Reading mutations in a glyoxalase minibinder

The target is a glyoxalase from an Actinomycetes bacterium, possibly one domain of the full protein. The site combines strand residues with neighbouring loops rich in glutamine and arginine.

Target sequence: MRLHHVNIAVHPDLLEAEMGFLAGCLGLSRLDPGPELAERARWYEFPDGSQVHLSRTTDPISTRPGHIALDVGDALDEIDQRLVAAGLSPQRQQGREPAVSLVSDPAGHLWELRAPD

Starting binder, 64 residues: MEELVSNALYIYVHTGDFEEPLREFFAENGVSESDAEEIIERAESEAGASPEAFVEAVREIVSR

The predicted pose of the binder on its target:
Amino acid sequence: MRLHHVNIAVHPDLLEAEMGFLAGCLGLSRLDPGPELAERARWYEFPDGSQVHLSRTTDPISTRPGHIALDVGDALDEIDQRLVAAGLSPQRQQGREPAVSLVSDPAGHLWELRAPD
Amino acid sequence: MEELVSNALYIYVHTGDFEEPLREFFAENGVSESDAEEIIERAESEAGASPEAFVEAVREIVSR
Repeated sequence: MRLHHVNIAVHPDLLEAEMGFLAGCLGLSRLDPGPELAERARWYEFPDGSQVHLSRTTDPISTRPGHIALDVGDALDEIDQRLVAAGLSPQRQQGREPAVSLVSDPAGHLWELRAPD
Repeated sequence: MEELVSNALYIYVHTGDFEEPLREFFAENGVSESDAEEIIERAESEAGASPEAFVEAVREIVSR
């Protein structure tokens, strides 16, 4: 059993910024969903083949009850720098092992980015 | 200051019902009861939902 994907909702006005977070900050590859879904689907893939799918909503996004945690290997400092360059505010935890940053993405979802255990 | 803020944020993010754990943490770290309650009130608001907003509230209130 392994994670196939997570679906996260984003307001249409924030879609391009959220795509930039996934591809530009996190470095995910965008998948081709095929011709039937090409206009609507925004799918991204991690190196292990699990995926993030963006869906659209105009409903308010609640950010706190729940978050996604990623093992980013040794890339945490580089990812934090890309997040800051994109205007986001990663909160690097102090006095904590392994290294962890907590950040809201442009859509308002909470992420935990961490070094390996 | 930075370690207090970091630990408070960790509790806020990893605890569903964060109010009592944060209250206890702040009391153990010398934050007044009235300051702790103000931080918790902001954290319950929509504006306090993000890690950045929570951190800013803690810094503002604890440092005054």

All structures and binding effects here are model predictions, and experiments might show otherwise. Each variant is made from the working design, the best so far, and compared with it. Mutations are always in the binder; residues named below with numbers of 60 or higher belong to the target, and the rest to the binder.

Q: Y10, in helix 1, rests against R96, while E52, in helix 4, hydrogen-bonds to S89. How do Y to E at position 10 and E to L at position 52 look for binding?

A: Very poor; predicted binding deteriorates sharply. No reliable bound arrangement emerges. Glutamate might pair with arginine, but it may be a poor substitute for a broad ring.

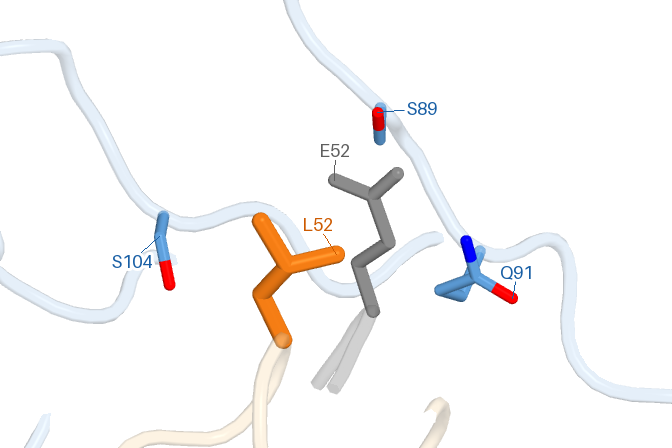
E to L at position 52 near target S89, Q91 and S104, with the old side chain gray, the new one orange and target residues blue. Each close-up shows one of several predicted models, with close polar atoms joined by dashes; a bond that most other predictions lack is treated as absent in the text.

Q: L9 lies against Q91 and L102, and F18, in helix 2, against R64. Do L to A at position 9 and F to S at position 18 favour binding or disfavour it?

A: They are predicted to disfavour it. The binder's placement becomes uncertain, plausibly because both mutations remove nonpolar surface that covers the target.

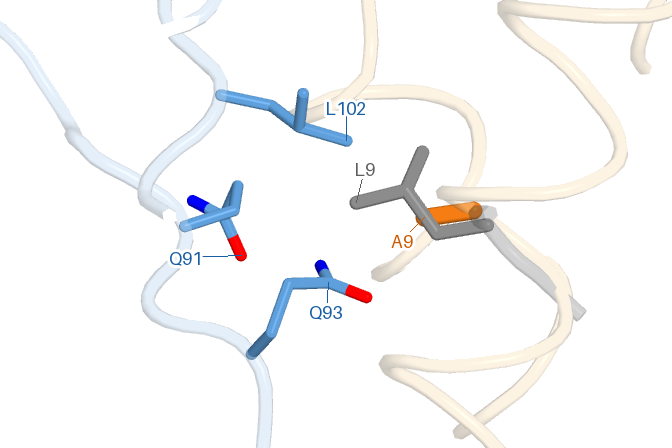
L to A at position 9, with target Q91, Q93 and L102.

Q: S6, in helix 1, hydrogen-bonds to Q93 and the backbone of Q94, and E52 bonds to S89. Is binding lost with S to Q at position 6 and E to D at position 52?

A: Yes, modelled binding declines. The complex is too uncertain to read. Glutamine can hydrogen-bond, but may be too long for serine's place.

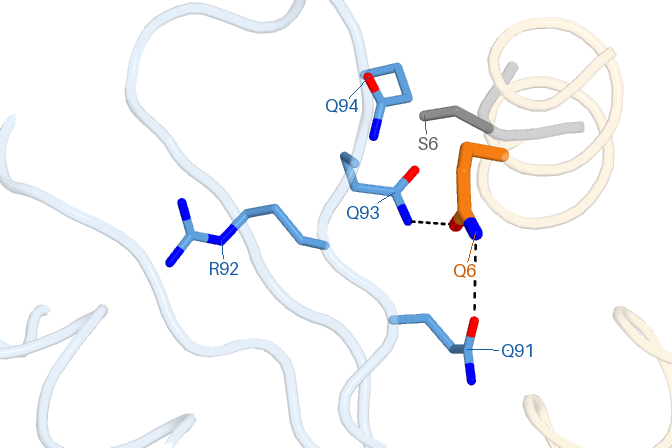
S to Q at position 6, with target Q91 to Q94.

Q: E3 only grazes Q94, and Y10 leans on R96. Tell me whether E to N at position 3 and Y to T at position 10 leave binding better or worse.

A: Worse, by prediction, with no dependable docking. Threonine probably offers R96 too little surface, although the two effects cannot be separated.

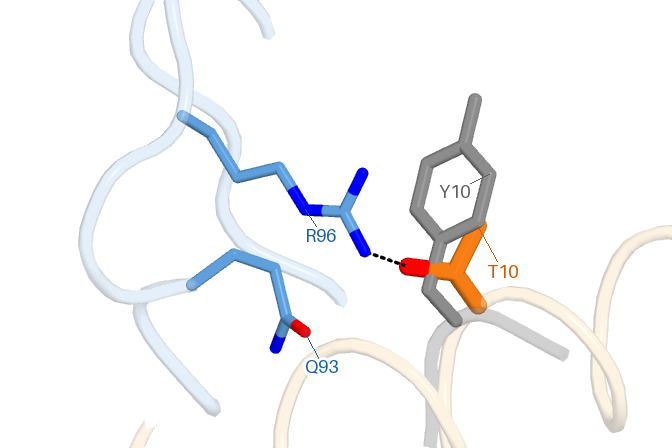
Y to T at position 10, with target Q93 and R96.

Q: S6 bonds to Q93 and Q94, and Y10 contacts R96. Is the variant with S to A at position 6 and Y to F at position 10 a poorer binder?

A: Yes, it is expected to be poorer. Its position on the target is unresolved. Each mutation removes a hydroxyl, and serine's known hydrogen bonds make it the likelier loss.

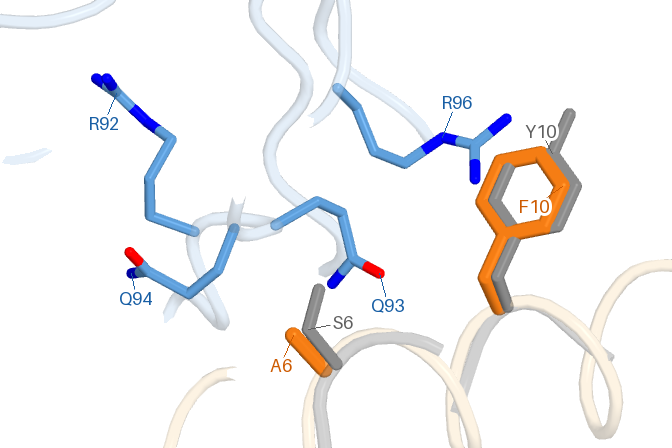
S to A at position 6 and Y to F at position 10, with target Q93, Q94 and R96.

Q: Y10 meets R96, and E52 meets S89. What is the expected outcome of Y to W at position 10 and E to S at position 52?

A: Probably improved binding, and this becomes the working design. W10 spans Q93, R96 and V100, while S52 only brushes S89 and Q91. The larger ring may fill the space better, and the hydrogen bond to S89 appears dispensable.

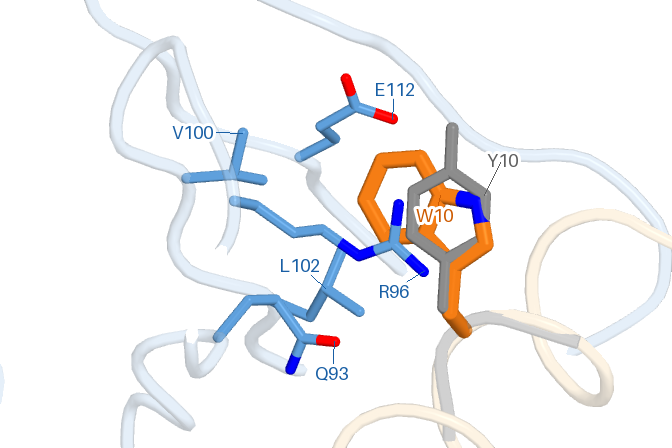
Y to W at position 10, with target Q93, R96 and V100.

Q: In the working design, E3 has no lasting target contact and N7 hardly reaches R96. How do E to K at position 3 and N to D at position 7 look?

A: Promising: predicted binding improves, and both are carried forward. K3 lies against Q94, and D7 forms a salt bridge with R96. Charge pairing is a plausible reason, though either mutation could contribute.

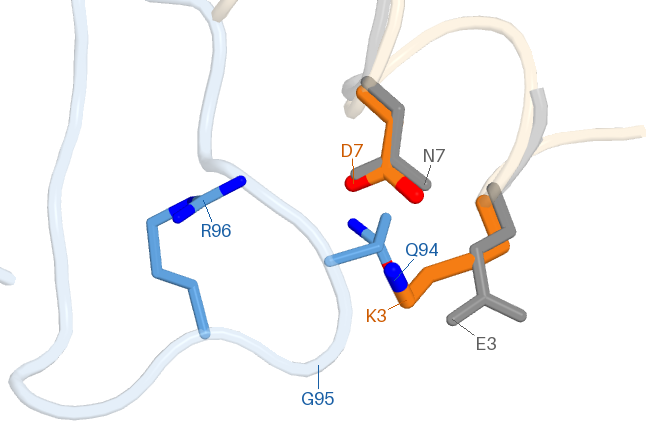
E to K at position 3 and N to D at position 7, with target Q94 and R96.

Q: F18 contacts R64, and P51, in helix 4, nestles against Q91, L102, V103 and L110. Do F to Y at position 18 and P to V at position 51 favour binding or disfavour it?

A: They disfavour it in the model. Y18 still meets R64. V51 gains a backbone hydrogen bond to S104 but loses L102 and L110, suggesting that proline fits this nonpolar patch better.

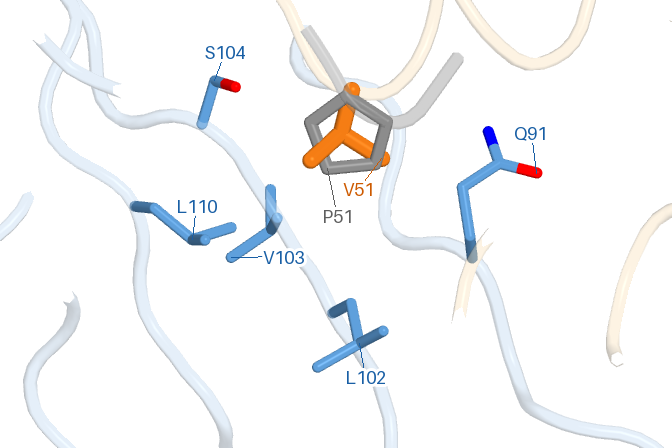
P to V at position 51, with target Q91, L102, S104 and L110.

Q: Two loop residues are G16, whose backbone bonds to R64, and S50, which skims S104. Is binding lost with G to E at position 16 and S to Y at position 50?

A: Yes, predicted binding falls steeply. No trustworthy complex remains. The loop may need glycine's backbone freedom, or tyrosine may crowd the interface.

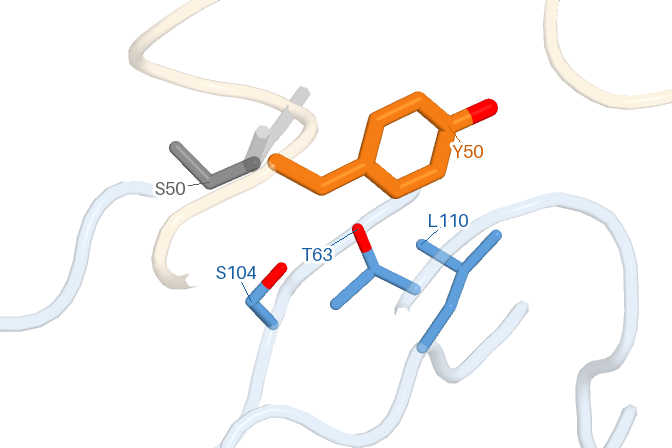
S to Y at position 50, with target T63, S104 and L110.

Q: S6 bonds to Q93 and Q94, while S50 scarcely meets S104. Tell me whether S to A at position 6 and S to K at position 50 leave binding better or worse.

A: Much worse, as computed. A6 touches both glutamines without hydrogen-bonding, K50 adds no firm contact, and K3 slips off Q94. The missing serine bonds are the likeliest cause.

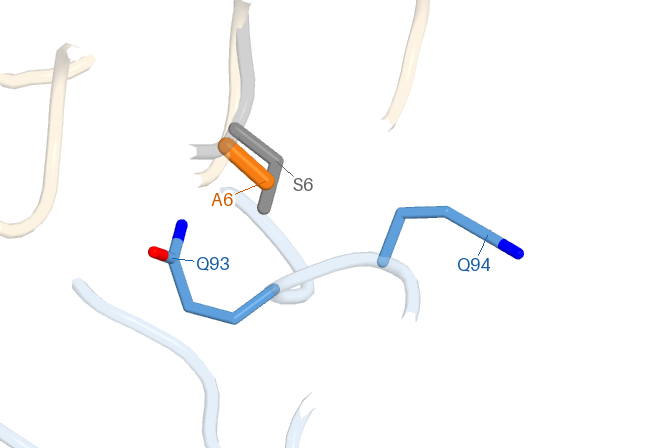
S to A at position 6, with target Q93 and Q94.

Q: Both in loops, E2 grazes Q94 and A47 has no persistent target contact. Is the variant with E to T at position 2 and A to N at position 47 a poorer binder?

A: No, it is predicted to be better, and becomes the working design. T2 remains marginal, but N47 rests on I61 and makes a backbone-to-backbone hydrogen bond with T63. M1 also settles against Q91. These added anchors may explain the gain.

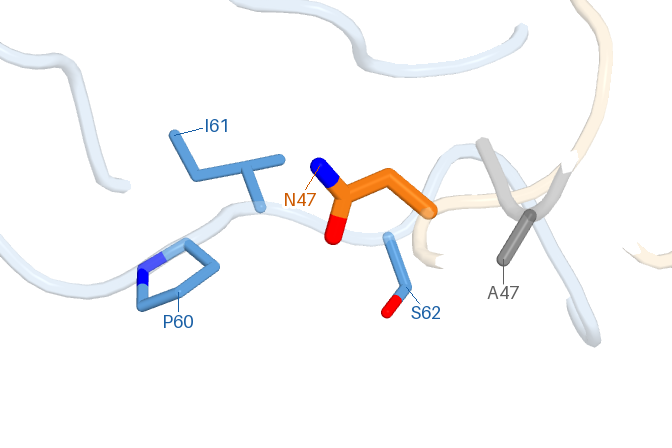
A to N at position 47, with target P60, I61 and S62.

Q: M1 touches Q91, and P51 contacts Q91, L102, V103 and L110. What is the expected outcome of M to F at position 1 and P to L at position 51?

A: Probably greatly diminished binding. F1 finds no stable contact, L51 loses Q91, and N47 lets go of I61 and T63, though T2 gains Q94. Replacing the rigid proline may shift the preceding loop.

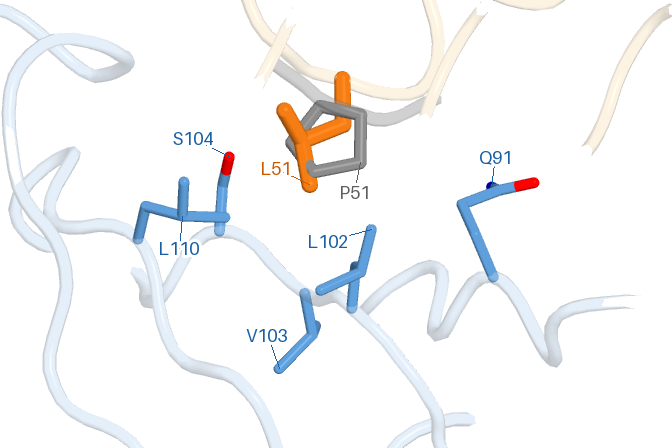
P to L at position 51, with target Q91, L102, V103 and L110.

Q: S6 bonds to Q93 and Q94, and V55, in helix 4, rests on Q91. How do S to V at position 6 and V to A at position 55 look?

A: Very poor; modelled binding drops substantially. V6 touches Q93 without hydrogen-bonding, and A55 hardly reaches Q91. An added backbone bond from N47 to T63 apparently cannot compensate.

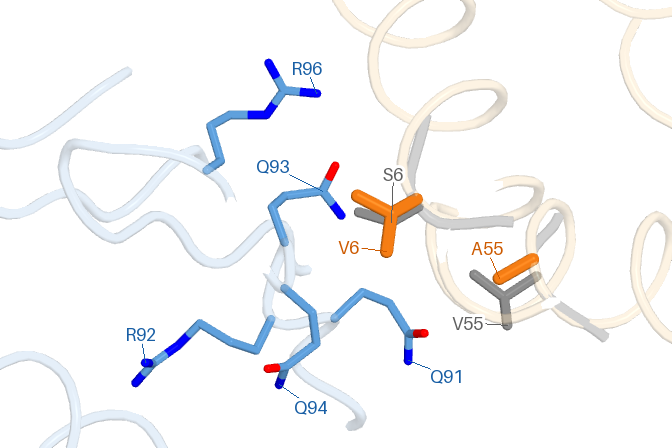
S to V at position 6 and V to A at position 55, with target Q91, Q93 and Q94.

Q: S6 bonds to Q93 and Q94, and W10 covers Q93, R96 and V100. Do S to A at position 6 and W to F at position 10 favour binding or disfavour it?

A: The prediction strongly disfavours them, and the binder cannot be placed with confidence. Losing both the hydroxyl and some ring area probably loosens helix 1.

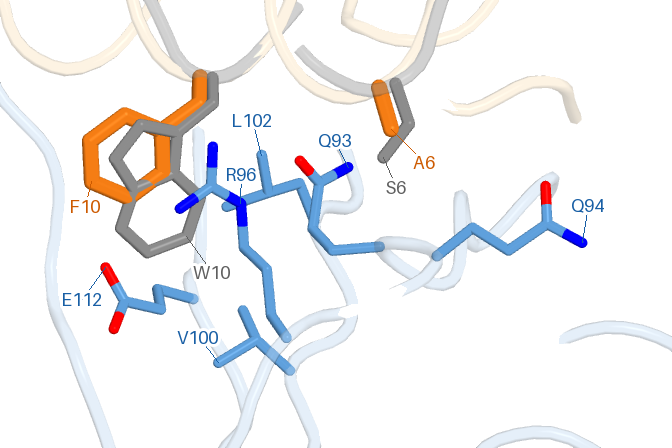
S to A at position 6 and W to F at position 10, with target Q93, Q94, R96 and V100.

Q: S6 bonds to Q93 and Q94, and L9 meets Q91 and L102. Is binding lost with S to L at position 6 and L to F at position 9?

A: Yes, computed binding declines heavily. Both new residues keep their neighbours, but the serine's hydrogen bonds vanish. A49 gains a backbone bond to T63, while M1 loses Q91, V13 loses L102 and N47 loses I61. Extra bulk may be displacing the binder.

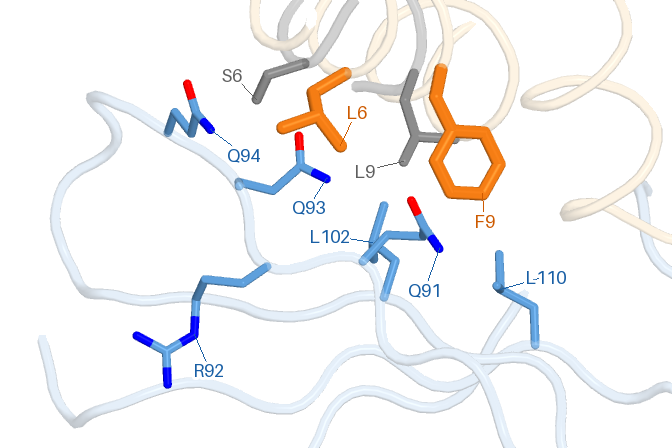
S to L at position 6 and L to F at position 9, with target Q91, Q93, Q94 and L102.

Q: K3 contacts Q94, and W10 contacts Q93, R96 and V100. Tell me whether K to E at position 3 and W to Y at position 10 leave binding better or worse.

A: Worse, the model predicts. With these starting residues restored, E3 merely brushes Q94 and G95, and Y10 keeps only R96. That supports the value of tryptophan's reach without separating it from lysine's contribution.

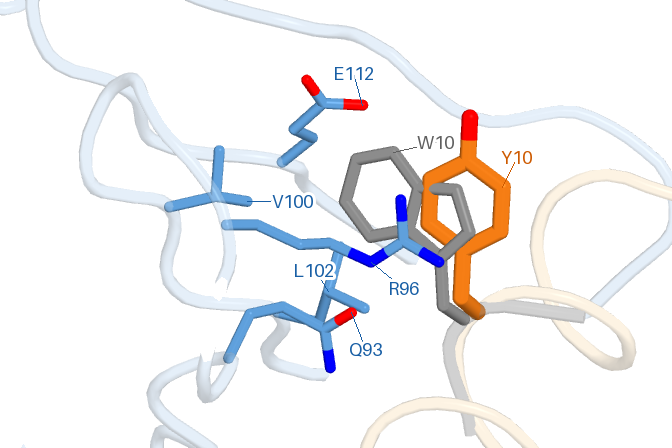
W to Y at position 10, with target Q93, R96 and V100.

Q: The loop glycines G16 and G48 make backbone hydrogen bonds to R64 and T63, respectively. Is the variant with G to W at position 16 and G to H at position 48 a poorer binder?

A: Yes, far poorer by prediction. W16 barely meets R64, and H48 bonds to the I61 backbone instead of T63. N47 loses I61 and T63, H14 leaves H67, and K3 approaches the like-charged R96. Bulky side chains probably distort these close-fitting loops.

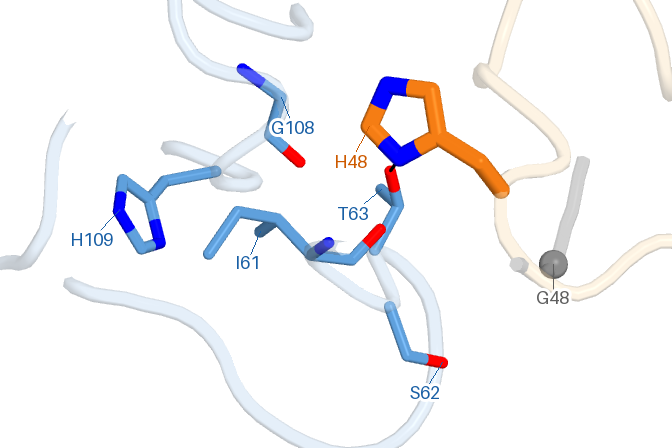
G to H at position 48, with target I61, S62 and T63.

The best design overall carries T2, K3, D7, W10, N47 and S52. It is predicted to bind far better than the start, with a confidently modelled interface.

Final sequence: MTKLVSDALWIYVHTGDFEEPLREFFAENGVSESDAEEIIERAESENGASPSAFVEAVREIVSR

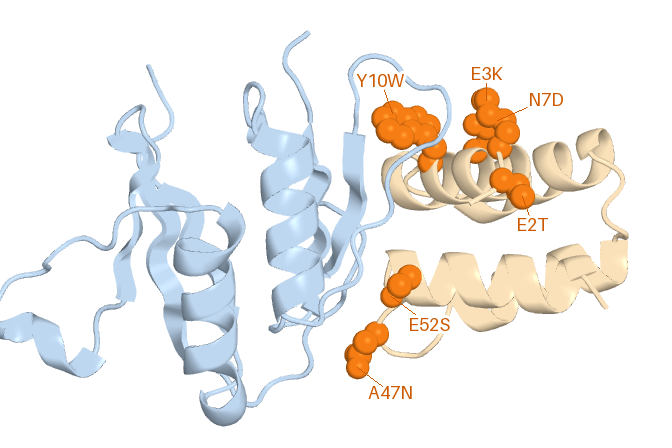
The final complex, with the target pale blue, the binder pale orange and side chains that differ from the start as orange spheres.

Because mutations come in pairs, preferences at single positions are inferences. Along helix 1, the predictions favour a small hydroxyl at position 6 for Q93 and Q94, an acid at 7 for R96, and tryptophan at 10 across Q93, R96 and V100, with lysine at 3 beside Q94. L9, P51 and V55 supply nonpolar surface around Q91 and the target's strands. V13 against L102 and L110, and H14 against H67 and E112, contribute contacts but are untested.

At the target loop from I61 to R64, the predictions favour backbone hydrogen bonds from Y12, T15, G16, N47 and G48, with F18 lying against R64. They argue against replacing S6 or P51, shrinking W10, and putting large side chains at positions 16, 48 or 50.